Biochemist: The site has a greasy methionine on a helix, in an otherwise largely acidic neighbourhood. It belongs to an acyl carrier protein from Salinibacterium sp., and the binder is a nanobody.

Target: MEQSEFIRLIAEILEVDADTVTAESLLDDLDWDSMSNLSFIAELDDTFGITVTSDELANASTVADLFALTTRGGA

Starting nanobody: QVQLQESGGGLVQAGGSLRLSCAASGQTSGIIFIGWFRQAPGKEREFVALITWRSGNTYYADSVQGRFTISRDNAETTVYLQMNSLKPEDTAVYYCAARVRIYSGGSSLTYYWGQGTQVTVSS

The predicted pose of the binder on its target:
């Protein structure tokens, strides 16, 4: 999954315009909450076959941190 | 559009069981998950359980793990919440919710909510 595609997914989950979200966006600034976590977990599972855990989500601060969970990618 | 119809709420004694149903209708092809949320008086609405639509995986809140089971009807778009070993603290209005991807000029995600069904657990 490309980063731009991932950013659009985050915007869909938050129900905001994609141009309001960047990889550097802080989740706290986006009103990312427990409902967002559920939607993210469910979407990755149901659409992409990717499993993420609550602990991994608790450690994420930015959109880029969430993107890293979809890949084994380096820096 | 998705419409959700809940049923099965009621009054039950502690230790008892209830089974909630949520019938989904309309454009159900975009469903990502269907789940249950609850809201007790004076509290925020909280997640209870969900089932993912294509994969069929289940997720539960810690407070209900091992006592509640979410399942899906094979023949219909109906989701069930079997609630066993009920406690007074399970008393709440239970809402069915669907997370749905809509394709209309682009892709977006939205929630559809049922009207809620009261569950009251007496001691």

How do they meet?

Structural biologist: All structures and effects on binding here are computed, not measured, and numbering is sequential along each chain. The binder's framework residues Phe37, Phe47 and Trp113 cover the target's Met35 and Leu38. CDR1 rests against the target's Ala42, CDR2 wraps its Asp45 and Asp46, and CDR3 reaches its Glu12, Ile13, Glu15 and Ser39. Each step changes the binder and is compared with the reference, the best design so far.

Biochemist: Up, down or flat: predicted binding with threonine in place of Phe33 and glycine in place of Arg54?

Structural biologist: Far down. Phe33 lay against the target's Ala42, and Arg54 made a backbone hydrogen bond to its Asp46. The variant has no reliable docked position, so its contacts cannot single out either change.

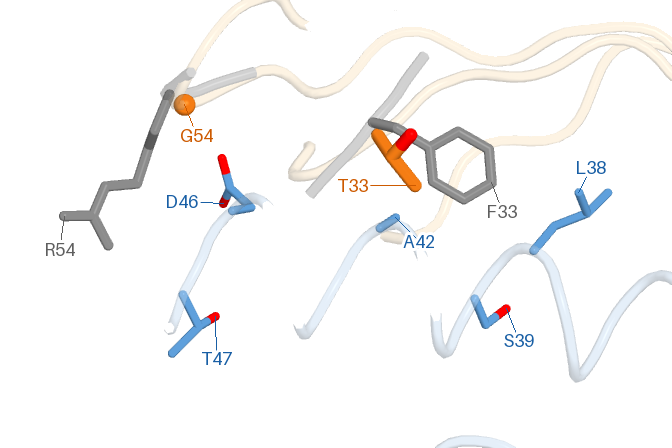
Thr33 and Gly54 near the target's Ala42 and Asp46, with old side chains gray, new ones orange and target residues blue. In every panel, a dashed line is a polar contact in that particular model; the discussion ignores those that don't recur across predictions.

Biochemist: Do methionine in place of Phe33, alanine in place of Ser55 and serine in place of Tyr111 leave affinity intact?

Structural biologist: No, predicted affinity drops sharply. Met33 still reaches the target's Ala42, but Ala55 loses serine's hydrogen bonds to Asp45 and Asp46, and Ser111 leaves Met35. Polar and greasy contacts go together, so the blame cannot be divided.

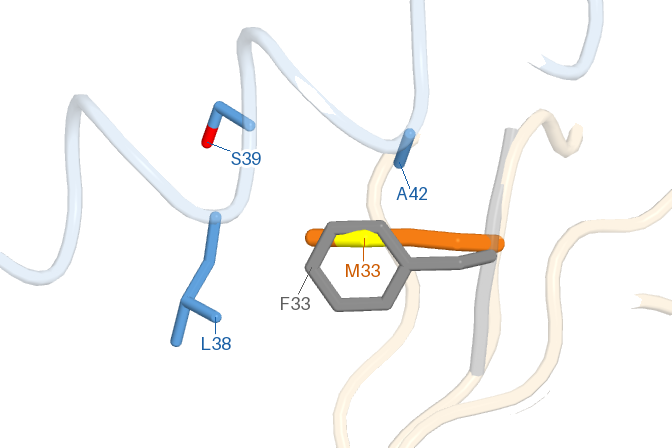
Methionine in place of Phe33, near the target's Leu38, Ser39 and Ala42.

Biochemist: I only have budget for improvements. Does alanine in place of both Ser55 and Arg99 qualify?

Structural biologist: It doesn't; modelled binding falls a long way. Arg99 formed a salt bridge with the target's Glu15 and hydrogen bonds to its Ser39 and Ile13 backbone. A methyl group offers none of that, and Ala55 again lets go of the aspartates.

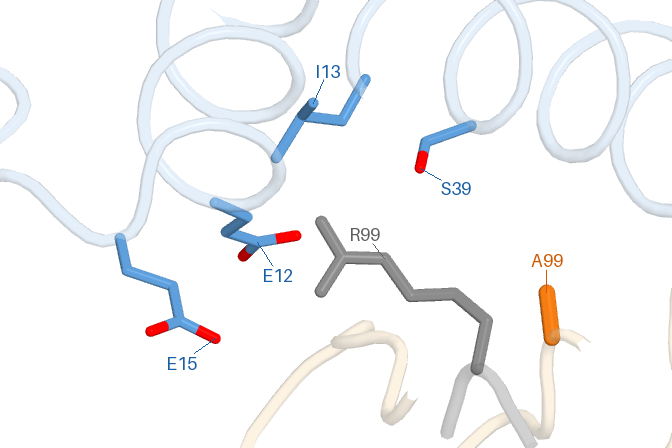
Alanine in place of Arg99, near the target's Ile13, Glu15 and Ser39.

Biochemist: Stronger or weaker with aspartate in place of Arg101?

Structural biologist: Weaker, by prediction. Arg101 bridged the target's Glu12 and Glu43, whereas aspartate finds no lasting partner, and the binder's Arg99 loses Glu15 too. A negative charge is probably unwelcome between those carboxylates.

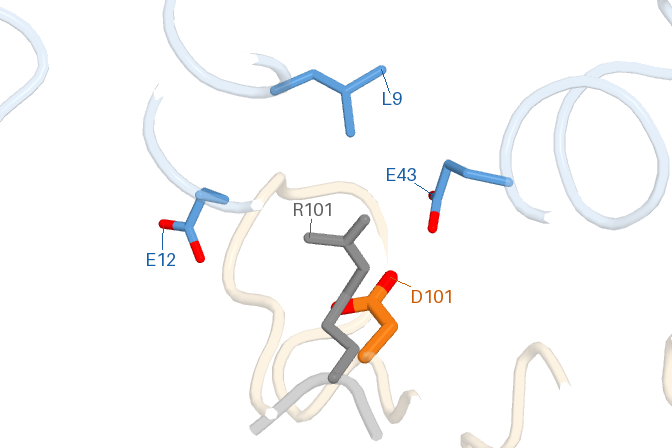
Aspartate in place of Arg101, near the target's Glu12 and Glu43.

Biochemist: What's the likely effect of isoleucine in place of Asn57, tryptophan in place of Tyr59 and isoleucine in place of Leu109?

Structural biologist: A predicted loss in binding. Asn57 and Tyr59 both hydrogen-bonded to the target's Asp45. Their replacements don't, although the tryptophan spreads over more surface, and Ile109 slips off the target's Ile13. Extra bulk may be poor compensation for those bonds.

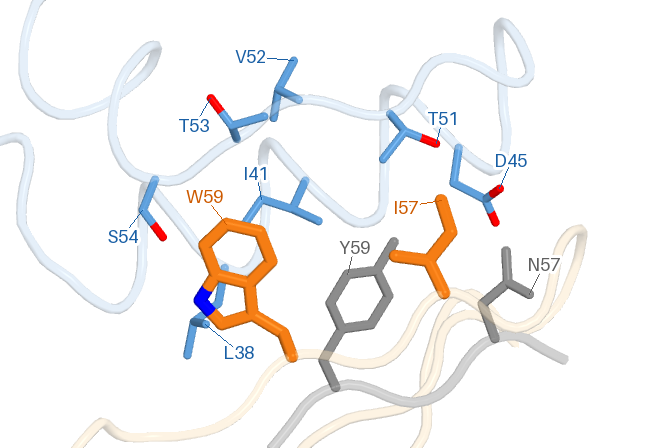
Trp59 and Ile57 near the target's Ile41, Asp45 and Thr51.

Biochemist: Would asparagine in place of Arg99 help or hurt?

Structural biologist: Help, in the model, and it becomes the reference. Asparagine keeps the hydrogen bond to the target's Ser39 while giving up Glu15 and Ile13. Meanwhile the binder's Leu109 pairs backbone to backbone with Glu12, and Phe33 reaches Leu38. A shorter polar side chain may let its neighbours settle closer.

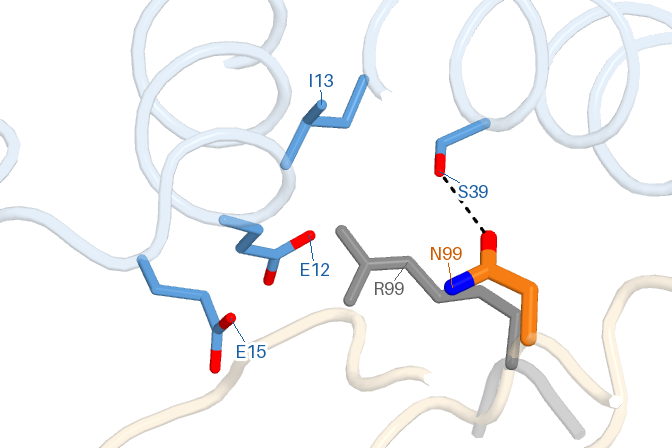
Asparagine in place of Arg99, near the target's Glu15 and Ser39.

Biochemist: Up, down or flat with arginine in place of Ser55 and serine in place of Asn57?

Structural biologist: Predicted binding is up, and both carry forward. Ser55 hydrogen-bonded to the target's Asp45 and Asp46; arginine bonds to their backbone and extends to Gly49. Ser57 keeps asparagine's bond to Asp45, and the binder's Thr52 gains one to Asp46. The richer polar network plausibly explains the pair's gain.

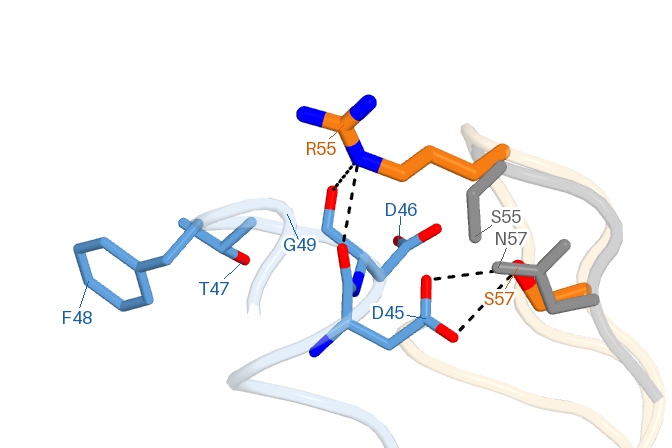
Arg55 and Ser57 near the target's Asp45, Asp46 and Gly49.

Biochemist: Does lysine in place of Trp53 leave affinity intact?

Structural biologist: Yes, computed affinity is about level, so the reference stays. Trp53 held the target's Asp46 through its backbone, while lysine only grazes it, and the binder's Arg54 loses a salt bridge there. The ring seems dispensable, but the contacts don't explain why those losses cost so little.

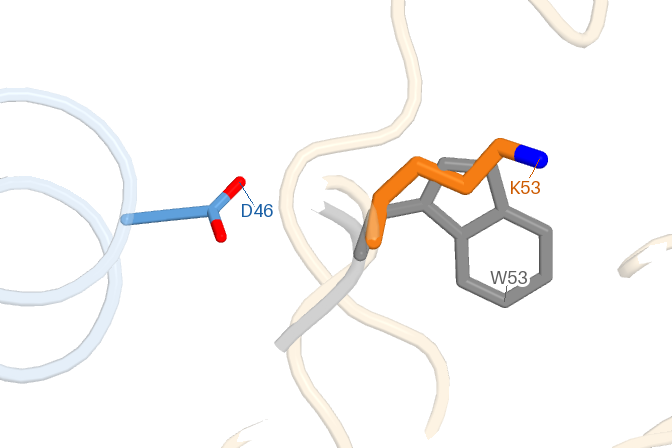
Lysine in place of Trp53, near the target's Asp46.

Biochemist: Does isoleucine in place of Tyr59 earn a place in my budget?

Structural biologist: It doesn't; expected binding goes down. Tyrosine lay across the target's Ile41 and Asp45 and hydrogen-bonded to the latter, whereas isoleucine hardly reaches Ile41. As with tryptophan earlier, the missing hydroxyl may matter.

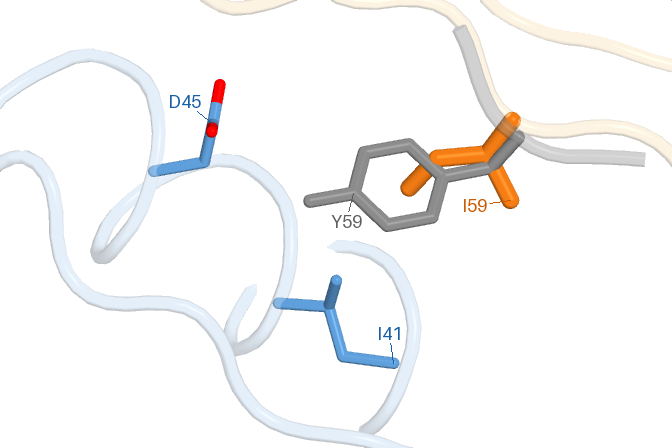
Isoleucine in place of Tyr59, near the target's Ile41 and Asp45.

Biochemist: Stronger or weaker with isoleucine in place of Thr52 and lysine in place of Ser57?

Structural biologist: Weaker in the prediction, although lysine turns serine's hydrogen bond with the target's Asp45 into a salt bridge. Ile52 lacks threonine's bond to Asp46, and the binder's Trp53 and Arg54 lose their backbone bonds there. The loop may no longer sit properly.

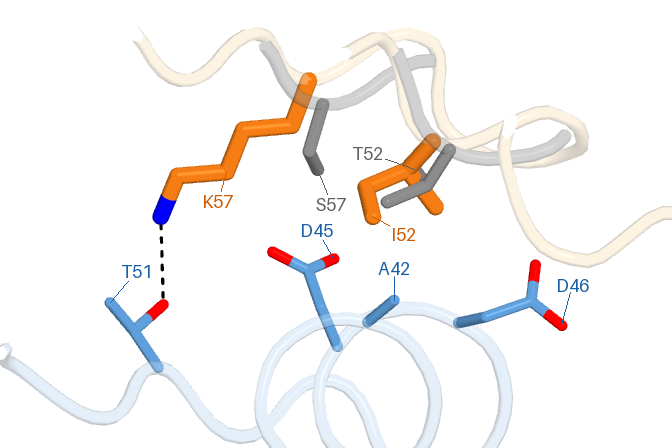
Ile52 and Lys57 near the target's Asp45, Asp46 and Thr51.

Biochemist: What's the likely effect of asparagine in place of Thr52 and phenylalanine in place of Tyr111?

Structural biologist: A large predicted loss. Asn52 bonds to the target's Asp45 instead of Asp46, and the binder's Trp53 again loses its backbone bond. Phe111 still covers the target's Met35 but lacks tyrosine's hydrogen bonds to that residue's backbone and to Ser39. Either change could contribute.

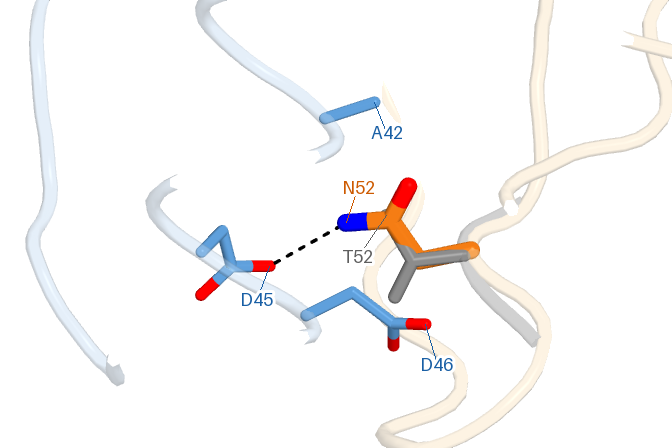
Asparagine in place of Thr52, near the target's Ala42, Asp45 and Asp46.

Biochemist: Would serine in place of Arg55, methionine in place of Leu109 and phenylalanine in place of Tyr111 help or hurt?

Structural biologist: Neither, really, as modelled, and the reference stands. Ser55 still bonds to the target's aspartates, Met109 keeps the backbone pairing with Glu12 and adds contact with Ser39, and Phe111 stays against Met35. Tolerance of phenylalanine here points toward Asn52 in the previous step, unless these companions compensate.

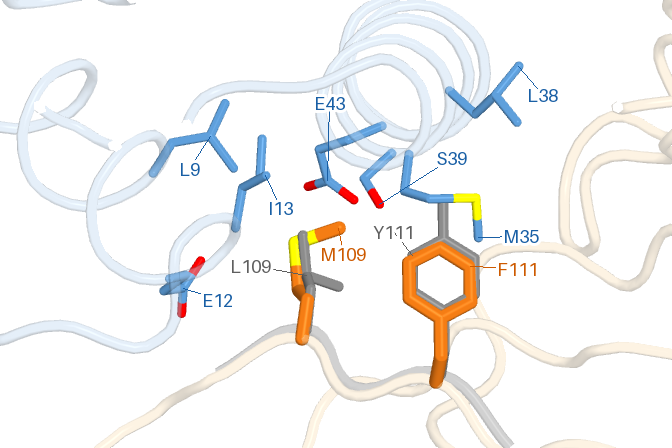
Met109 and Phe111 near the target's Glu12, Ile13, Met35 and Ser39.

Biochemist: Up, down or flat with isoleucine in place of Arg54, tyrosine in place of Ser108 and isoleucine in place of Leu109?

Structural biologist: Up, by prediction, and this is the new reference. Ile54 loses the salt bridge to the target's Asp46 but keeps the backbone bond. Tyr108 touches Glu15, as serine did, and Ile109 now nestles against Glu12 as well as Ile13. Closer packing may be responsible, though no change is isolated.

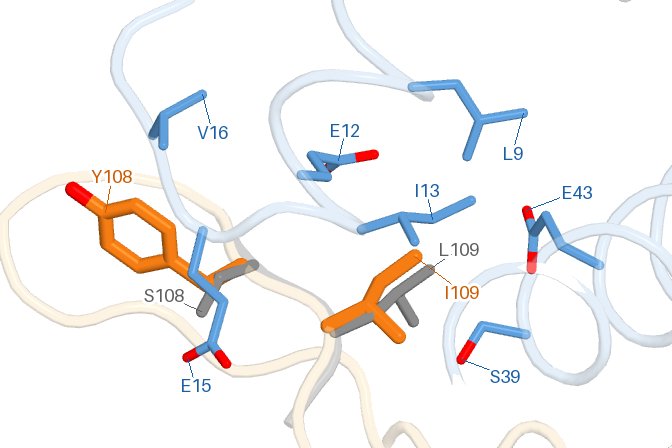
Ile109 and Tyr108 near the target's Glu12, Ile13 and Glu15.

Biochemist: Do valine in place of Ile32, leucine in place of Ser107 and valine in place of Thr110 leave affinity intact?

Structural biologist: No, modelled affinity drops. Val32 still meets the target's Ala42, but removing the hydroxyls at 107 and 110 removes hydrogen bonds to its Glu12 and Glu15. The binder's Arg101 also loses Glu12. Those glutamates probably prefer polar partners.

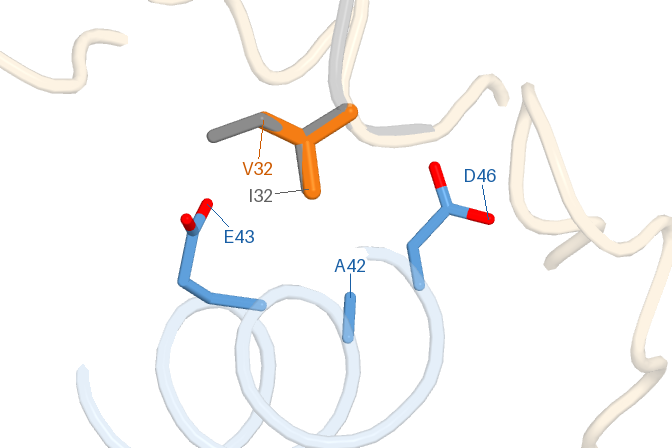
Valine in place of Ile32, near the target's Ala42, Glu43 and Asp46.

Biochemist: Does tyrosine in place of Thr52 qualify for my budget?

Structural biologist: It doesn't; predicted binding goes down. Tyrosine bonds to the target's Asp45 rather than Asp46, and the binder's Trp53 and Ile54 lose their backbone bonds to Asp46. Like isoleucine and asparagine, it may be too large to let the loop close around that aspartate.

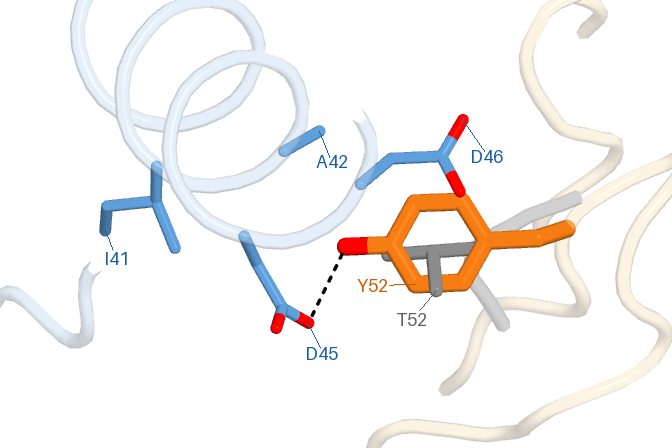
Tyrosine in place of Thr52, near the target's Ala42, Asp45 and Asp46.

Biochemist: Stronger or weaker with valine in place of Ile32, arginine in place of Ser107 and methionine in place of Ile109?

Structural biologist: Weaker, as computed. Val32 and Met109 keep their predecessors' contacts. Arg107 replaces serine's hydrogen bond to the target's Glu12 with a salt bridge, but the binder's Arg101 loses its own. The arginines may compete, although Val32 appears in both weaker variants and could also matter.

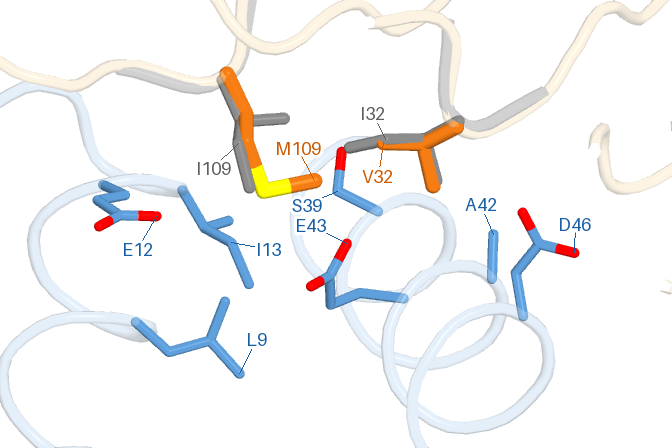
Met109 and Val32 near the target's Glu12, Ile13 and Ala42.

Biochemist: What's the likely effect of phenylalanine in place of Gly56?

Structural biologist: No real change in predicted binding, so it isn't kept. Both residues merely brush the target's Asp46, and the ring presumably points away from the interface.

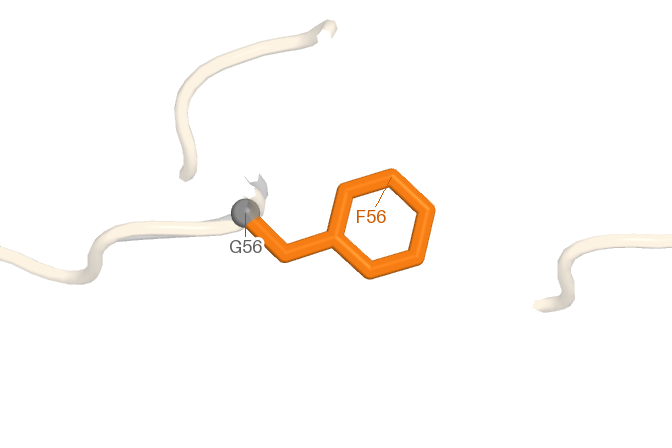
Phenylalanine in place of Gly56, with no target residue close enough to be drawn.

Biochemist: Would phenylalanine in place of Leu50 and glutamine in place of Ile109 help or hurt?

Structural biologist: Hurt, the model says. Leu50 scarcely met the target's Leu38, while phenylalanine contacts Leu38, Ile41 and Ala42. Gln109 keeps isoleucine's contacts and adds a hydrogen bond to Glu43, though the binder's Thr110 loses Glu15. Crowding, or a polar group against the target's Ile13, may be the cost; the contacts don't settle it.

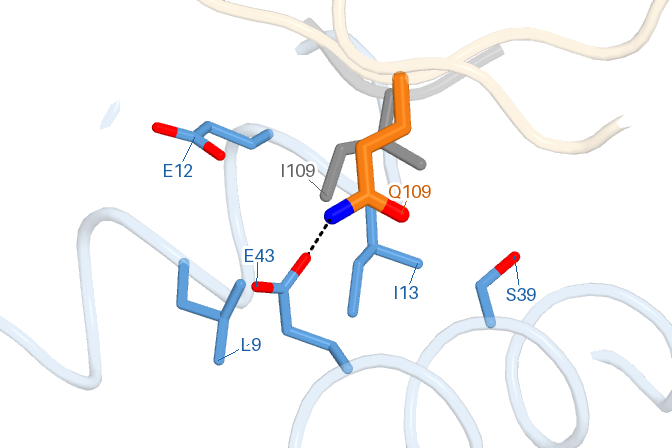
Glutamine in place of Ile109, near the target's Glu12, Ile13 and Glu43.

Biochemist: Up, down or flat with valine in place of both Phe33 and Ser107, and phenylalanine in place of Tyr108?

Structural biologist: Far down in the prediction. Val33 still touches the target's Leu38 and Ala42, and Phe108 its Glu15, but Val107 loses the hydrogen bond to Glu12 and the binder's Ile32 leaves Ala42. Every variant lacking Phe33 fares far worse, suggesting the ring seats the binder, though it is never changed alone.

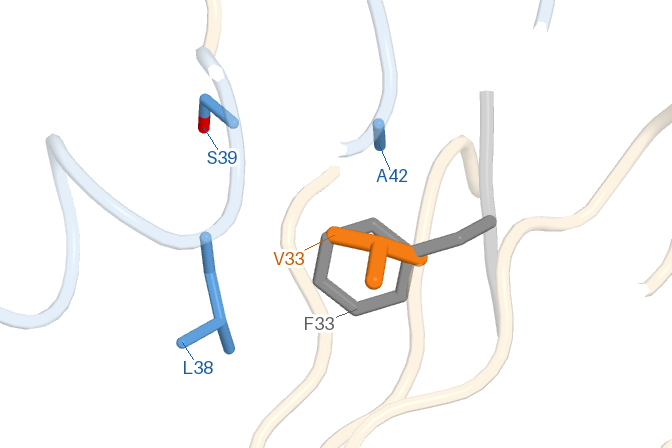
Valine in place of Phe33, near the target's Leu38, Ser39 and Ala42.

Biochemist: Which design comes out best?

Structural biologist: The one carrying Ile54, Arg55, Ser57, Asn99, Tyr108 and Ile109. It is predicted to bind far better than the start, with a confidently modelled interface.

Final nanobody: QVQLQESGGGLVQAGGSLRLSCAASGQTSGIIFIGWFRQAPGKEREFVALITWIRGSTYYADSVQGRFTISRDNAETTVYLQMNSLKPEDTAVYYCAANVRIYSGGSYITYYWGQGTQVTVSS

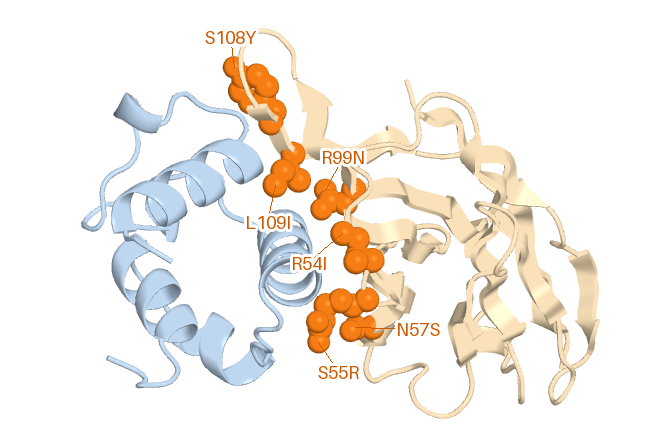
The final complex, with the target pale blue, the binder pale orange and side chains that differ from the start as orange spheres.

Biochemist: So what does this target want from a binder?

Structural biologist: The predictions favor an aromatic core with polar edges. The binder's Phe33, Phe37, Phe47, Tyr111 and Trp113 cover the target's Met35, Leu38 and Ala42, though the framework rings are untested.

Around the target's Asp45 and Asp46, they favor threonine at binder position 52, tyrosine at 59, hydrogen-bonding side chains at 55 and 57, and a backbone lying close to Asp46. The side chains at 53 and 56 appear to matter less.

In CDR3, they favor asparagine at 99 for the target's Ser39, arginine at 101 between Glu12 and Glu43, hydroxyls at 107 and 110 for Glu12 and Glu15, and a hydrophobic residue at 109 against Ile13.

They argue against enlarging 52, losing the ring at 33, putting an acid at 101, or stripping hydrogen-bond donors from the acidic edges. Adding positive charge is no general remedy either: the best design gives up the arginines at 54 and 99.